Fitting a helical minibinder to a flavin reductase

A surface that mixes charged side chains, exposed backbone and scattered nonpolar groups is an awkward one to recognize. Each polar group that a binder covers gives up contact with water and needs a partner in return, while the nonpolar groups call for a close fit in shape. The site considered here, on a flavin reductase from Terriglobia, poses this problem to a 66-residue minibinder with three helices.

The target sequence, which may be one domain of the protein, is: MIEFLSLSSAPPPAHFQTTGETPLLQDAFREACARYATGITVATVTDSGGRPHGLTANSFSSVSWKPPMVLVCVDHGATAHDRFYAADSFAINILSDRQRDLSIRFAGPADERFEGLDWHPGPETGAPLLPGVLAWLECRTVHRVEAGDHTVFIGEVKSAGGTGEAQPLVYFLRQYRLLQL

The starting binder is: MFKGLSLKEKYELYKELFEELREWAEENGLSEEEAYELRREFREFMKEQFGEDAMDIALAKFGPLI

Here is the predicted structure of the unmutated complex.
């Protein structure tokens, strides 16, 4: 039997299970999802006035090989949601282990996200590409699928790039983690 | 009164009201486009009530996904 030490900030429960009751099921759902380790992305769009918008998301997935397609899920309540909905393209910026601050920045106040940041428009779509990311994908939006309190944005990849020299920023148990190789 | 609620209470209230809105839209047969516009209007109203960016901060702190 492995005992988990309790910590002062929202530590994960040692064991959880529930069914049928919405508040308890949502707690178990959150705990289950927290155990699926992910990378971290910043999803970005450009509005009709040329202004950049974006948010931190770990809800990224590859979808298709031919054609190359990906998805990202955006909460209906997120400030950037309507910008993604209105745009016909978006970019995915996959963060390196050196970009935890960038992840925090794009989860914070929207008007501070791009201030002073050296981003540039992607060559295929104009969607913002962030500096120094592990990898990036420029996408044309092909579907917007309502799923509960999120929209799933499915995009066809029009260009991609990245670096092979860095490690990913990892998210596990609702904390930023680093790979140990 | 929203001004008397903690950030966590505001998040929970927002999610509860959003769920009720979604269910109402389904029960009344709104098209995808109509439901989207209703959600957009509701989101804008809630941003006015919570203050600028409070929603993004609450979603990041209390949501199941980033």
């Amino acid at each position: 039997m492995i005992e988990f030490l309790s910590l002062s900030s929202a530590p994960p429960p040692a064991h959880f299970q529930t069914t049928g009751e919405t508040p308890l099921l949502q707690d178990a759902f959150r705990e289950a999802c927290a155990r699926y380790a992910t990378g971290i992305t910043v999803a970005t769009v450009t509005d009709s006035g040329g202004r950049p918008h974006g948010l931190t998301a770990n809800s990224f997935s590859s979808v298709s090989w031919k054609p190359p397609m990906v998805l990202v899920c955006v909460d209906h309540g997120a400030t950037a949601h309507d910008r993604f909905y209105a745009a016909d393209s978006f970019a995915i910026n996959i963060l390196s282990d050196r970009q935890r601050d960038l992840s925090i920045r794009f989860a914070g106040p929207a008007d501070e996200r791009f201030e002073g940041l050296d981003w540039h428009p992607g060559p295929e779509t104009g969607a913002p590409l962030l500096p120094g990311v592990l990898a990036w994908l420029e996408c044309r939006t092909v579907h917007r699928v309502e799923a509960g309190d999120h929209t799933v944005f499915i995009g066809e990849v029009k260009s991609a790039g990245g670096t092979g020299e860095a490690q990913p920023l990892v998210y596990f148990l609702r904390q930023y983690r680093l790979l140990q190789l | 009164m929203f001004k008397g609620l903690s950030l966590k209470e505001k998040y929970e209230l927002y999610k509860e009201l959003f769920e009720e809105l979604r269910e109402w839209a389904e029960e009344n047969g709104l098209s995808e486009e109509e439901a989207y516009e209703l959600r957009r209007e509701f989101r804008e109203f809630m941003k006015e009530q919570f203050g600028e960016d409070a929603m993004d901060i609450a979603l990041a702190k209390f949501g199941p996904l980033i």

All structures and effects on binding described here come from computation, and none has been measured. Each mutant is made from the running best and compared with it. At first that is the starting design, which the model cannot place on the target with confidence.

The mutant D53I/D56W is a poorer predicted binder than the start. Both swaps replace an aspartate in binder helix 3 with a bulky nonpolar side chain. Neither design has a reliable bound structure, so contacts cannot explain the decline, and the two swaps cannot be judged separately.

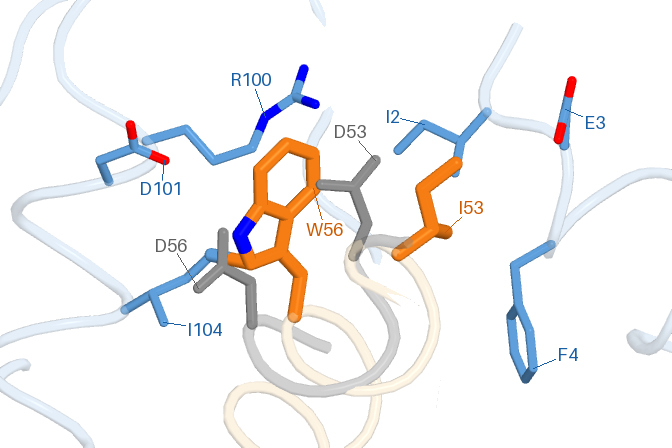
D53I/D56W near target I2, F4, R100 and I104, with the old binder laid onto the new pose, old side chains in gray, new ones in orange and target residues in blue. Each close-up shows one of several predicted models, with close polar atoms joined by dashes; only those that persist from model to model count as bonds in the text.

R22L, in binder helix 1, is predicted to weaken binding. Leucine has neither the charge nor the hydrogen-bond donors of the arginine side chain, but with the placement uncertain before and after, no particular lost interaction can be named.

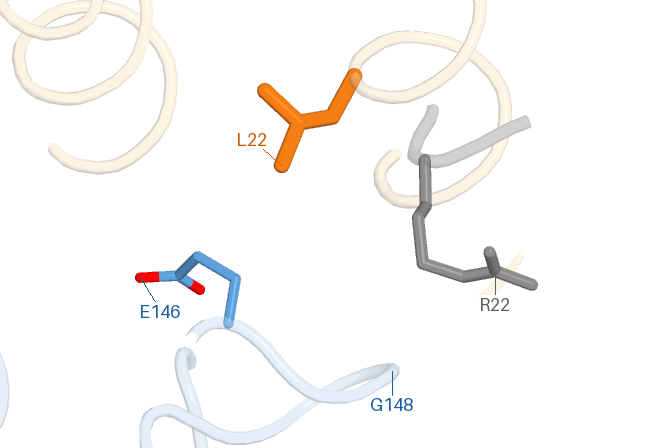
The R22L swap, shown with target E146 and G148.

With L59Y, the binder is less likely to bind, by the model. A branched aliphatic side chain in helix 3 becomes a larger aromatic one bearing a hydroxyl. Again there is no dependable structure to interpret, and the start remains the running best.

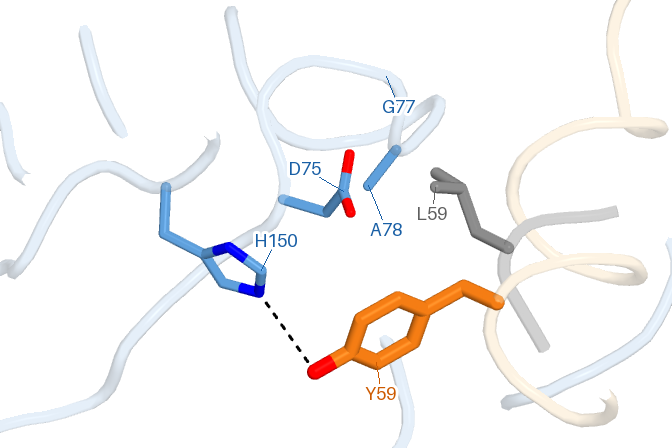
L59Y beside target D75, G77, A78 and H150.

D53H/I66Q leaves predicted binding about the same. The mutant does take up a definite position, with H53 in helix 3 resting against target D111 and hydrogen bonding to it. At the binder's C terminus, Q66 lies against target L55 and D75, hydrogen bonds to the D75 backbone, and pairs its own backbone with that of target N58. These plausible contacts bring no clear advantage, and the swaps are not kept.

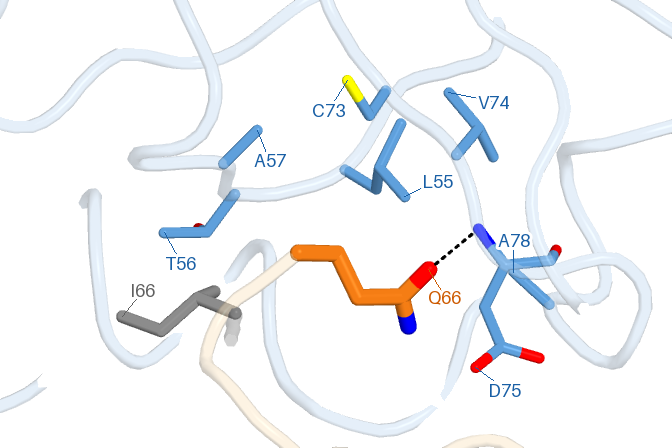
I66Q among target L55, T56, A57, V74 and D75.

R43K, in binder helix 2, is predicted to strengthen binding greatly. Whereas the arginine design has no trustworthy placement, K43 lies against target G77, hydrogen bonds to the backbone of target H76 and A78, and forms a salt bridge with target D82. The charge is unchanged, so shape is the likely cause. The compact ammonium group of lysine can probably sit among the loop carbonyls and the carboxylate in a way that a broad, flat guanidinium cannot. This mutant becomes the running best.

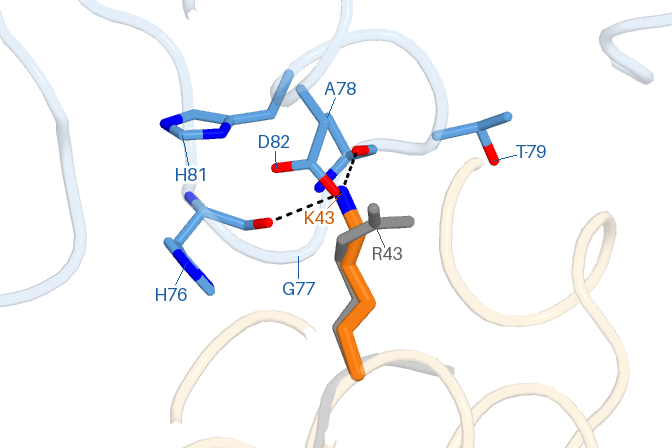
R43K with target H76, G77, A78 and D82, the old binder laid onto the new pose.

The mutant E20Q/I57F is a far poorer predicted binder. In the running best, E20 in helix 1 has no consistent partner on the target, and I57 in helix 3 only grazes target A107. After the swaps, the model can no longer settle on a placement. Such sparse contacts do not explain so large a loss, which could stem from the removed charge, the added ring or both.

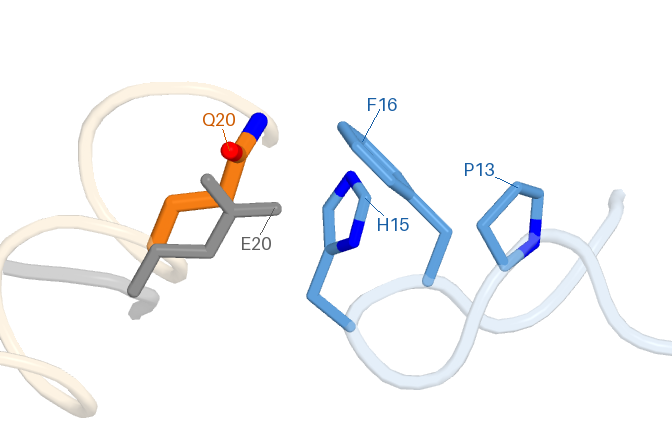
E20Q, drawn with target P13, H15 and F16.

I57E/K61E is predicted to boost binding, and both helix 3 swaps are carried forward. E57 gives up the faint contact with target A107, while E61 keeps the backbone hydrogen bond that K61 makes to target R30. Elsewhere, binder K43 gains contact with target H76, but binder R39 loses its hydrogen bond to that histidine, and binder L38 and L59 leave target I2 and G77, respectively. No direct contact clearly accounts for the gain. A more negative helix 3 may suit the nearby target arginines R30, R113 and R174.

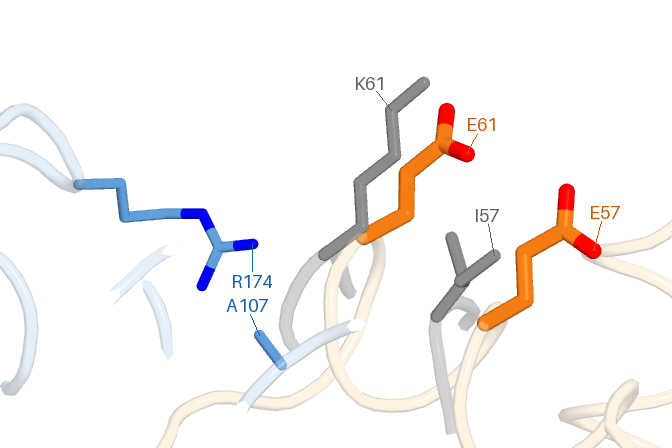
I57E/K61E alongside target A107 and R174.

Y36A/F62L makes the design much less likely to bind, by the model. In the running best, Y36 in helix 2 hydrogen bonds to target D82 and leans on target Y85, while the backbone of F62 in helix 3 bonds to target R30. The mutant has no reliable placement. Alanine can replace neither the tyrosine's ring nor its hydroxyl, which is a plausible cause, but the leucine may share the responsibility.

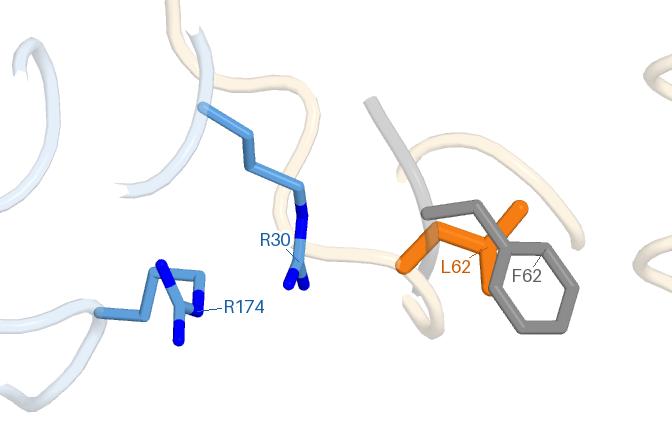
F62L near target R30 and R174.

F18Q/L59I gives a better predicted binder and becomes the running best. In helix 1, F18 rests on target H76 and D149, whereas Q18 only brushes these residues and G77. In helix 3, I59 keeps the leucine's contacts with target D75 and A78 and adds G77. Binder R39 also regains its hydrogen bond to target H76, although binder K43 no longer presses on H76 and binder E61 loses its bond to target R30. Isoleucine, branched closer to its backbone, may fit this loop more snugly, but the effects of the two swaps cannot be separated.

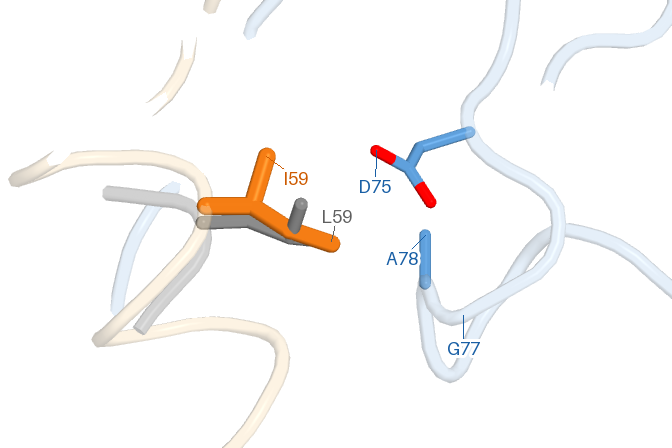
L59I against target D75, G77 and A78.

The mutant R40K/I59V is predicted to diminish binding sharply. R40 in binder helix 2 forms a salt bridge with target D82, whereas K40 touches that aspartate without bridging to it. Binder V59, a carbon shorter than isoleucine, keeps target D75 but loses G77 and A78. Both side chains seem to fall short of their partners, and either could account for the loss. The exchange of arginine for lysine that helps at position 43 costs a salt bridge here.

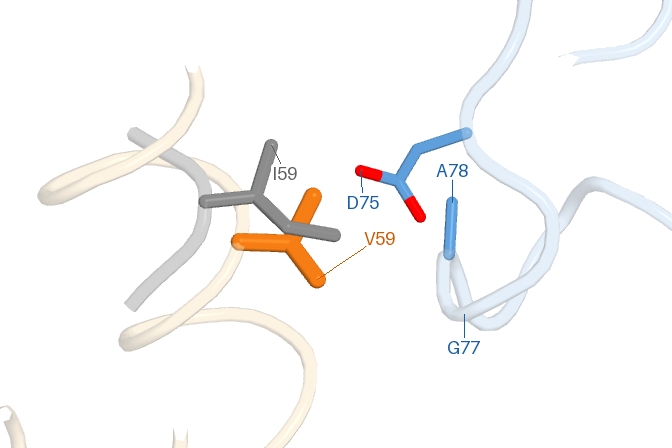
I59V with target D75, G77 and A78.

F62Q is predicted to weaken binding. At this stage binder F62 makes only glancing contact with target R30, and Q62 gains a backbone hydrogen bond to it, so the contacts do not explain the result. The phenyl ring may help to support the end of helix 3, an inference that also fits the earlier mutant containing F62L.

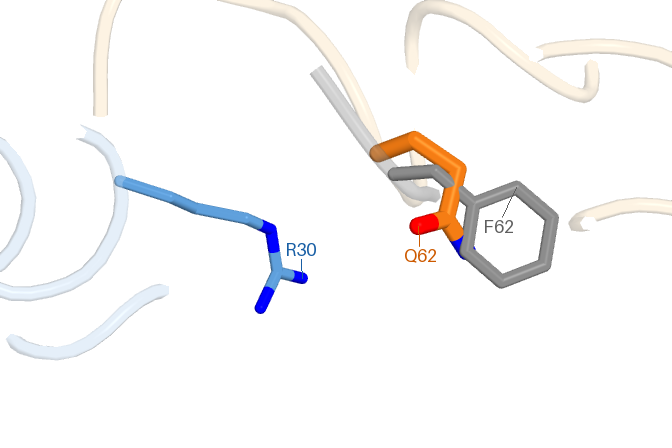
The F62Q swap next to target R30.

With K43W, the design is a much poorer predicted binder. Tryptophan still lies against target G77, but the lysine's hydrogen bonds to the backbone of target H76 and A78 disappear, as does its salt bridge with D82. A restored backbone bond from binder E61 to target R30 does not make up the difference. Taken with the arginine of the starting design, this suggests that the position needs a group that is both positive and small.

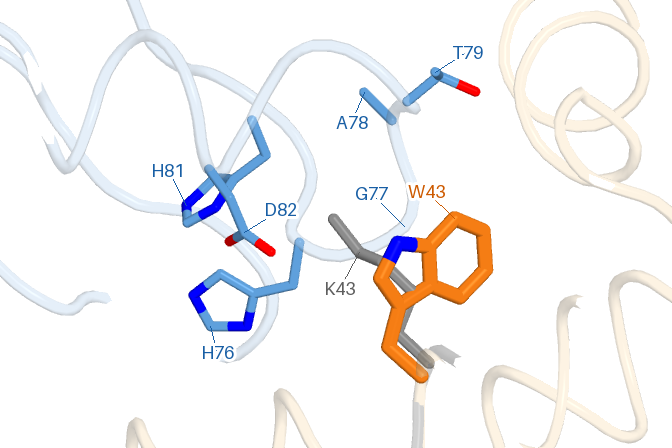
K43W among target H76, G77, A78 and D82.

R39N, in helix 2, leaves the binder far less likely to bind, by the model. R39 lies along target H76, hydrogen bonds to it and forms a salt bridge with target E146, whereas the short, neutral asparagine scarcely reaches H76. The whole binder shifts. Its Y36 now touches target D82 without a hydrogen bond and its R40 loses the salt bridge there, although its I66 gains contact with target A57. The arginine at 39 appears to hold helix 2 in register for its neighbors.

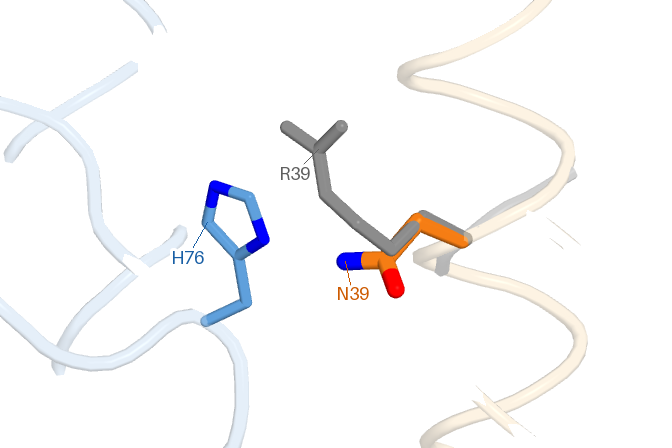
R39N and target H76, with the old binder laid onto the new pose.

Q18E is more likely to bind, by the model, and is kept. Where glutamine only skims the surface, binder E18 settles against target H76 and D149 and hydrogen bonds to H76. Binder R22 gains a hydrogen bond to the backbone of target G148, and binder L65 and I66 come to rest on target S59 and A57, respectively. Glutamate and glutamine are nearly the same size, so the gain probably reflects the carboxylate's greater ability to accept a hydrogen bond from histidine, even with an aspartate close by.

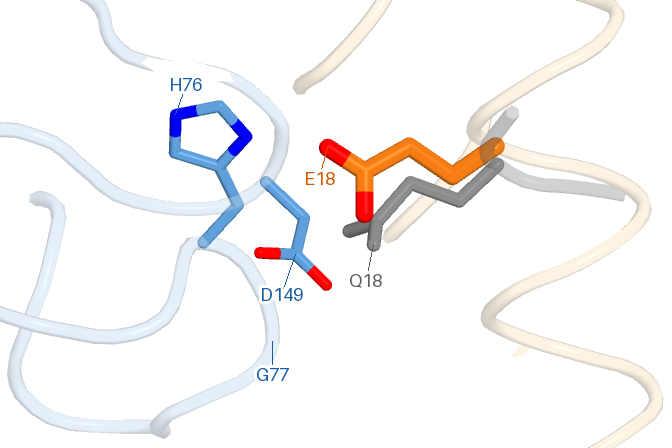
Q18E beside target H76, G77 and D149.

R39W is predicted to weaken binding severely. The indole keeps the arginine's contact with target H76 and extends to H81 and D82, but it cannot form the salt bridge with target E146. Binder Y36 also loses its hydrogen bond to target D82, and binder R40 its close contact with that residue. As with asparagine, removing the arginine seems to cost both its own ion pair and the arrangement around D82, and added bulk is no substitute.

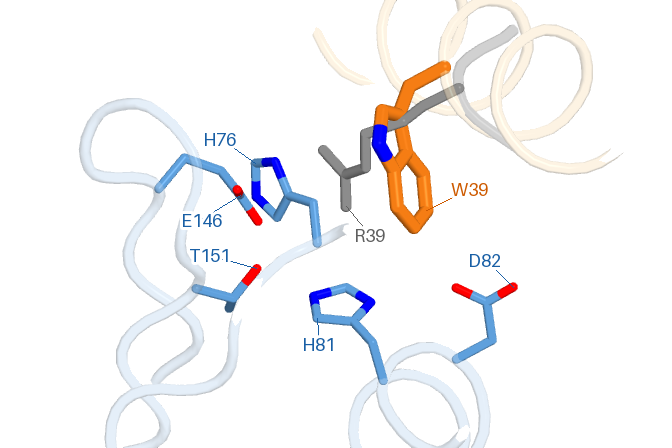
R39W with target H76, H81, D82 and E146.

The best design overall is the Q18E mutant, which differs from the start by F18E/R43K/I57E/L59I/K61E. It is a far better predicted binder than the starting design, and its interface is modelled with confidence.

Its sequence is: MFKGLSLKEKYELYKELEEELREWAEENGLSEEEAYELRREFKEFMKEQFGEDAMDEAIAEFGPLI

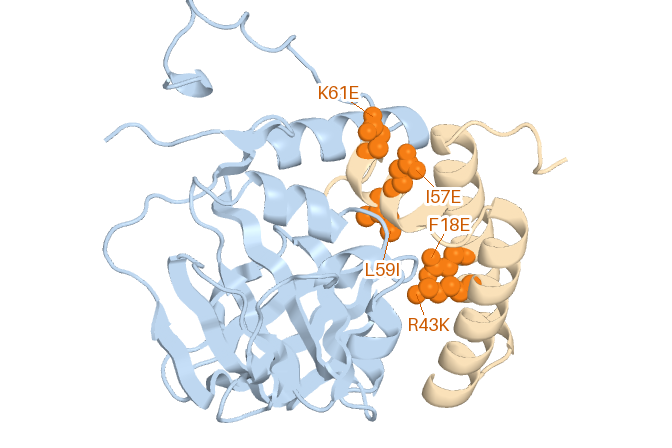
The final complex, with the target in pale blue, the binder in pale orange and the side chains that differ from the start as orange spheres.

The predictions favor, above all, a precise polar match to the target stretch from D75 to D82. Binder helix 2 supplies most of it, with lysine at 43 for the loop backbone and D82, and arginine at 39 for target H76 and E146. Tyrosine at 36 and arginine at 40 also engage target D82, although each is tested only alongside another swap. In binder helix 1, glutamate at 18 is favored opposite target H76, while K15 pairs with target D75 and D149, R22 bonds to the backbone of target G148, and Y14 covers target G77.

In binder helix 3, the predictions favor keeping phenylalanine at 62 and, on the evidence of paired swaps, isoleucine at 59 against the target loop and glutamates at 57 and 61. Binder D56 links to target T79 and R113, and the binder backbone from 60 to 63 hydrogen bonds to target R30 and R174. The binder's nonpolar tail completes the modelled interface, with P64 on target F29 and R30, L65 on target S59, and I66 among target T56, A57, N58 and Y171.

The model disfavors trading the charged anchors for large rings or short neutral groups, and none of the mutants that add an aromatic ring to helix 3 fares well. Even conservative swaps call for care, because at this site the reach and shape of a side chain appear to matter as much as its charge.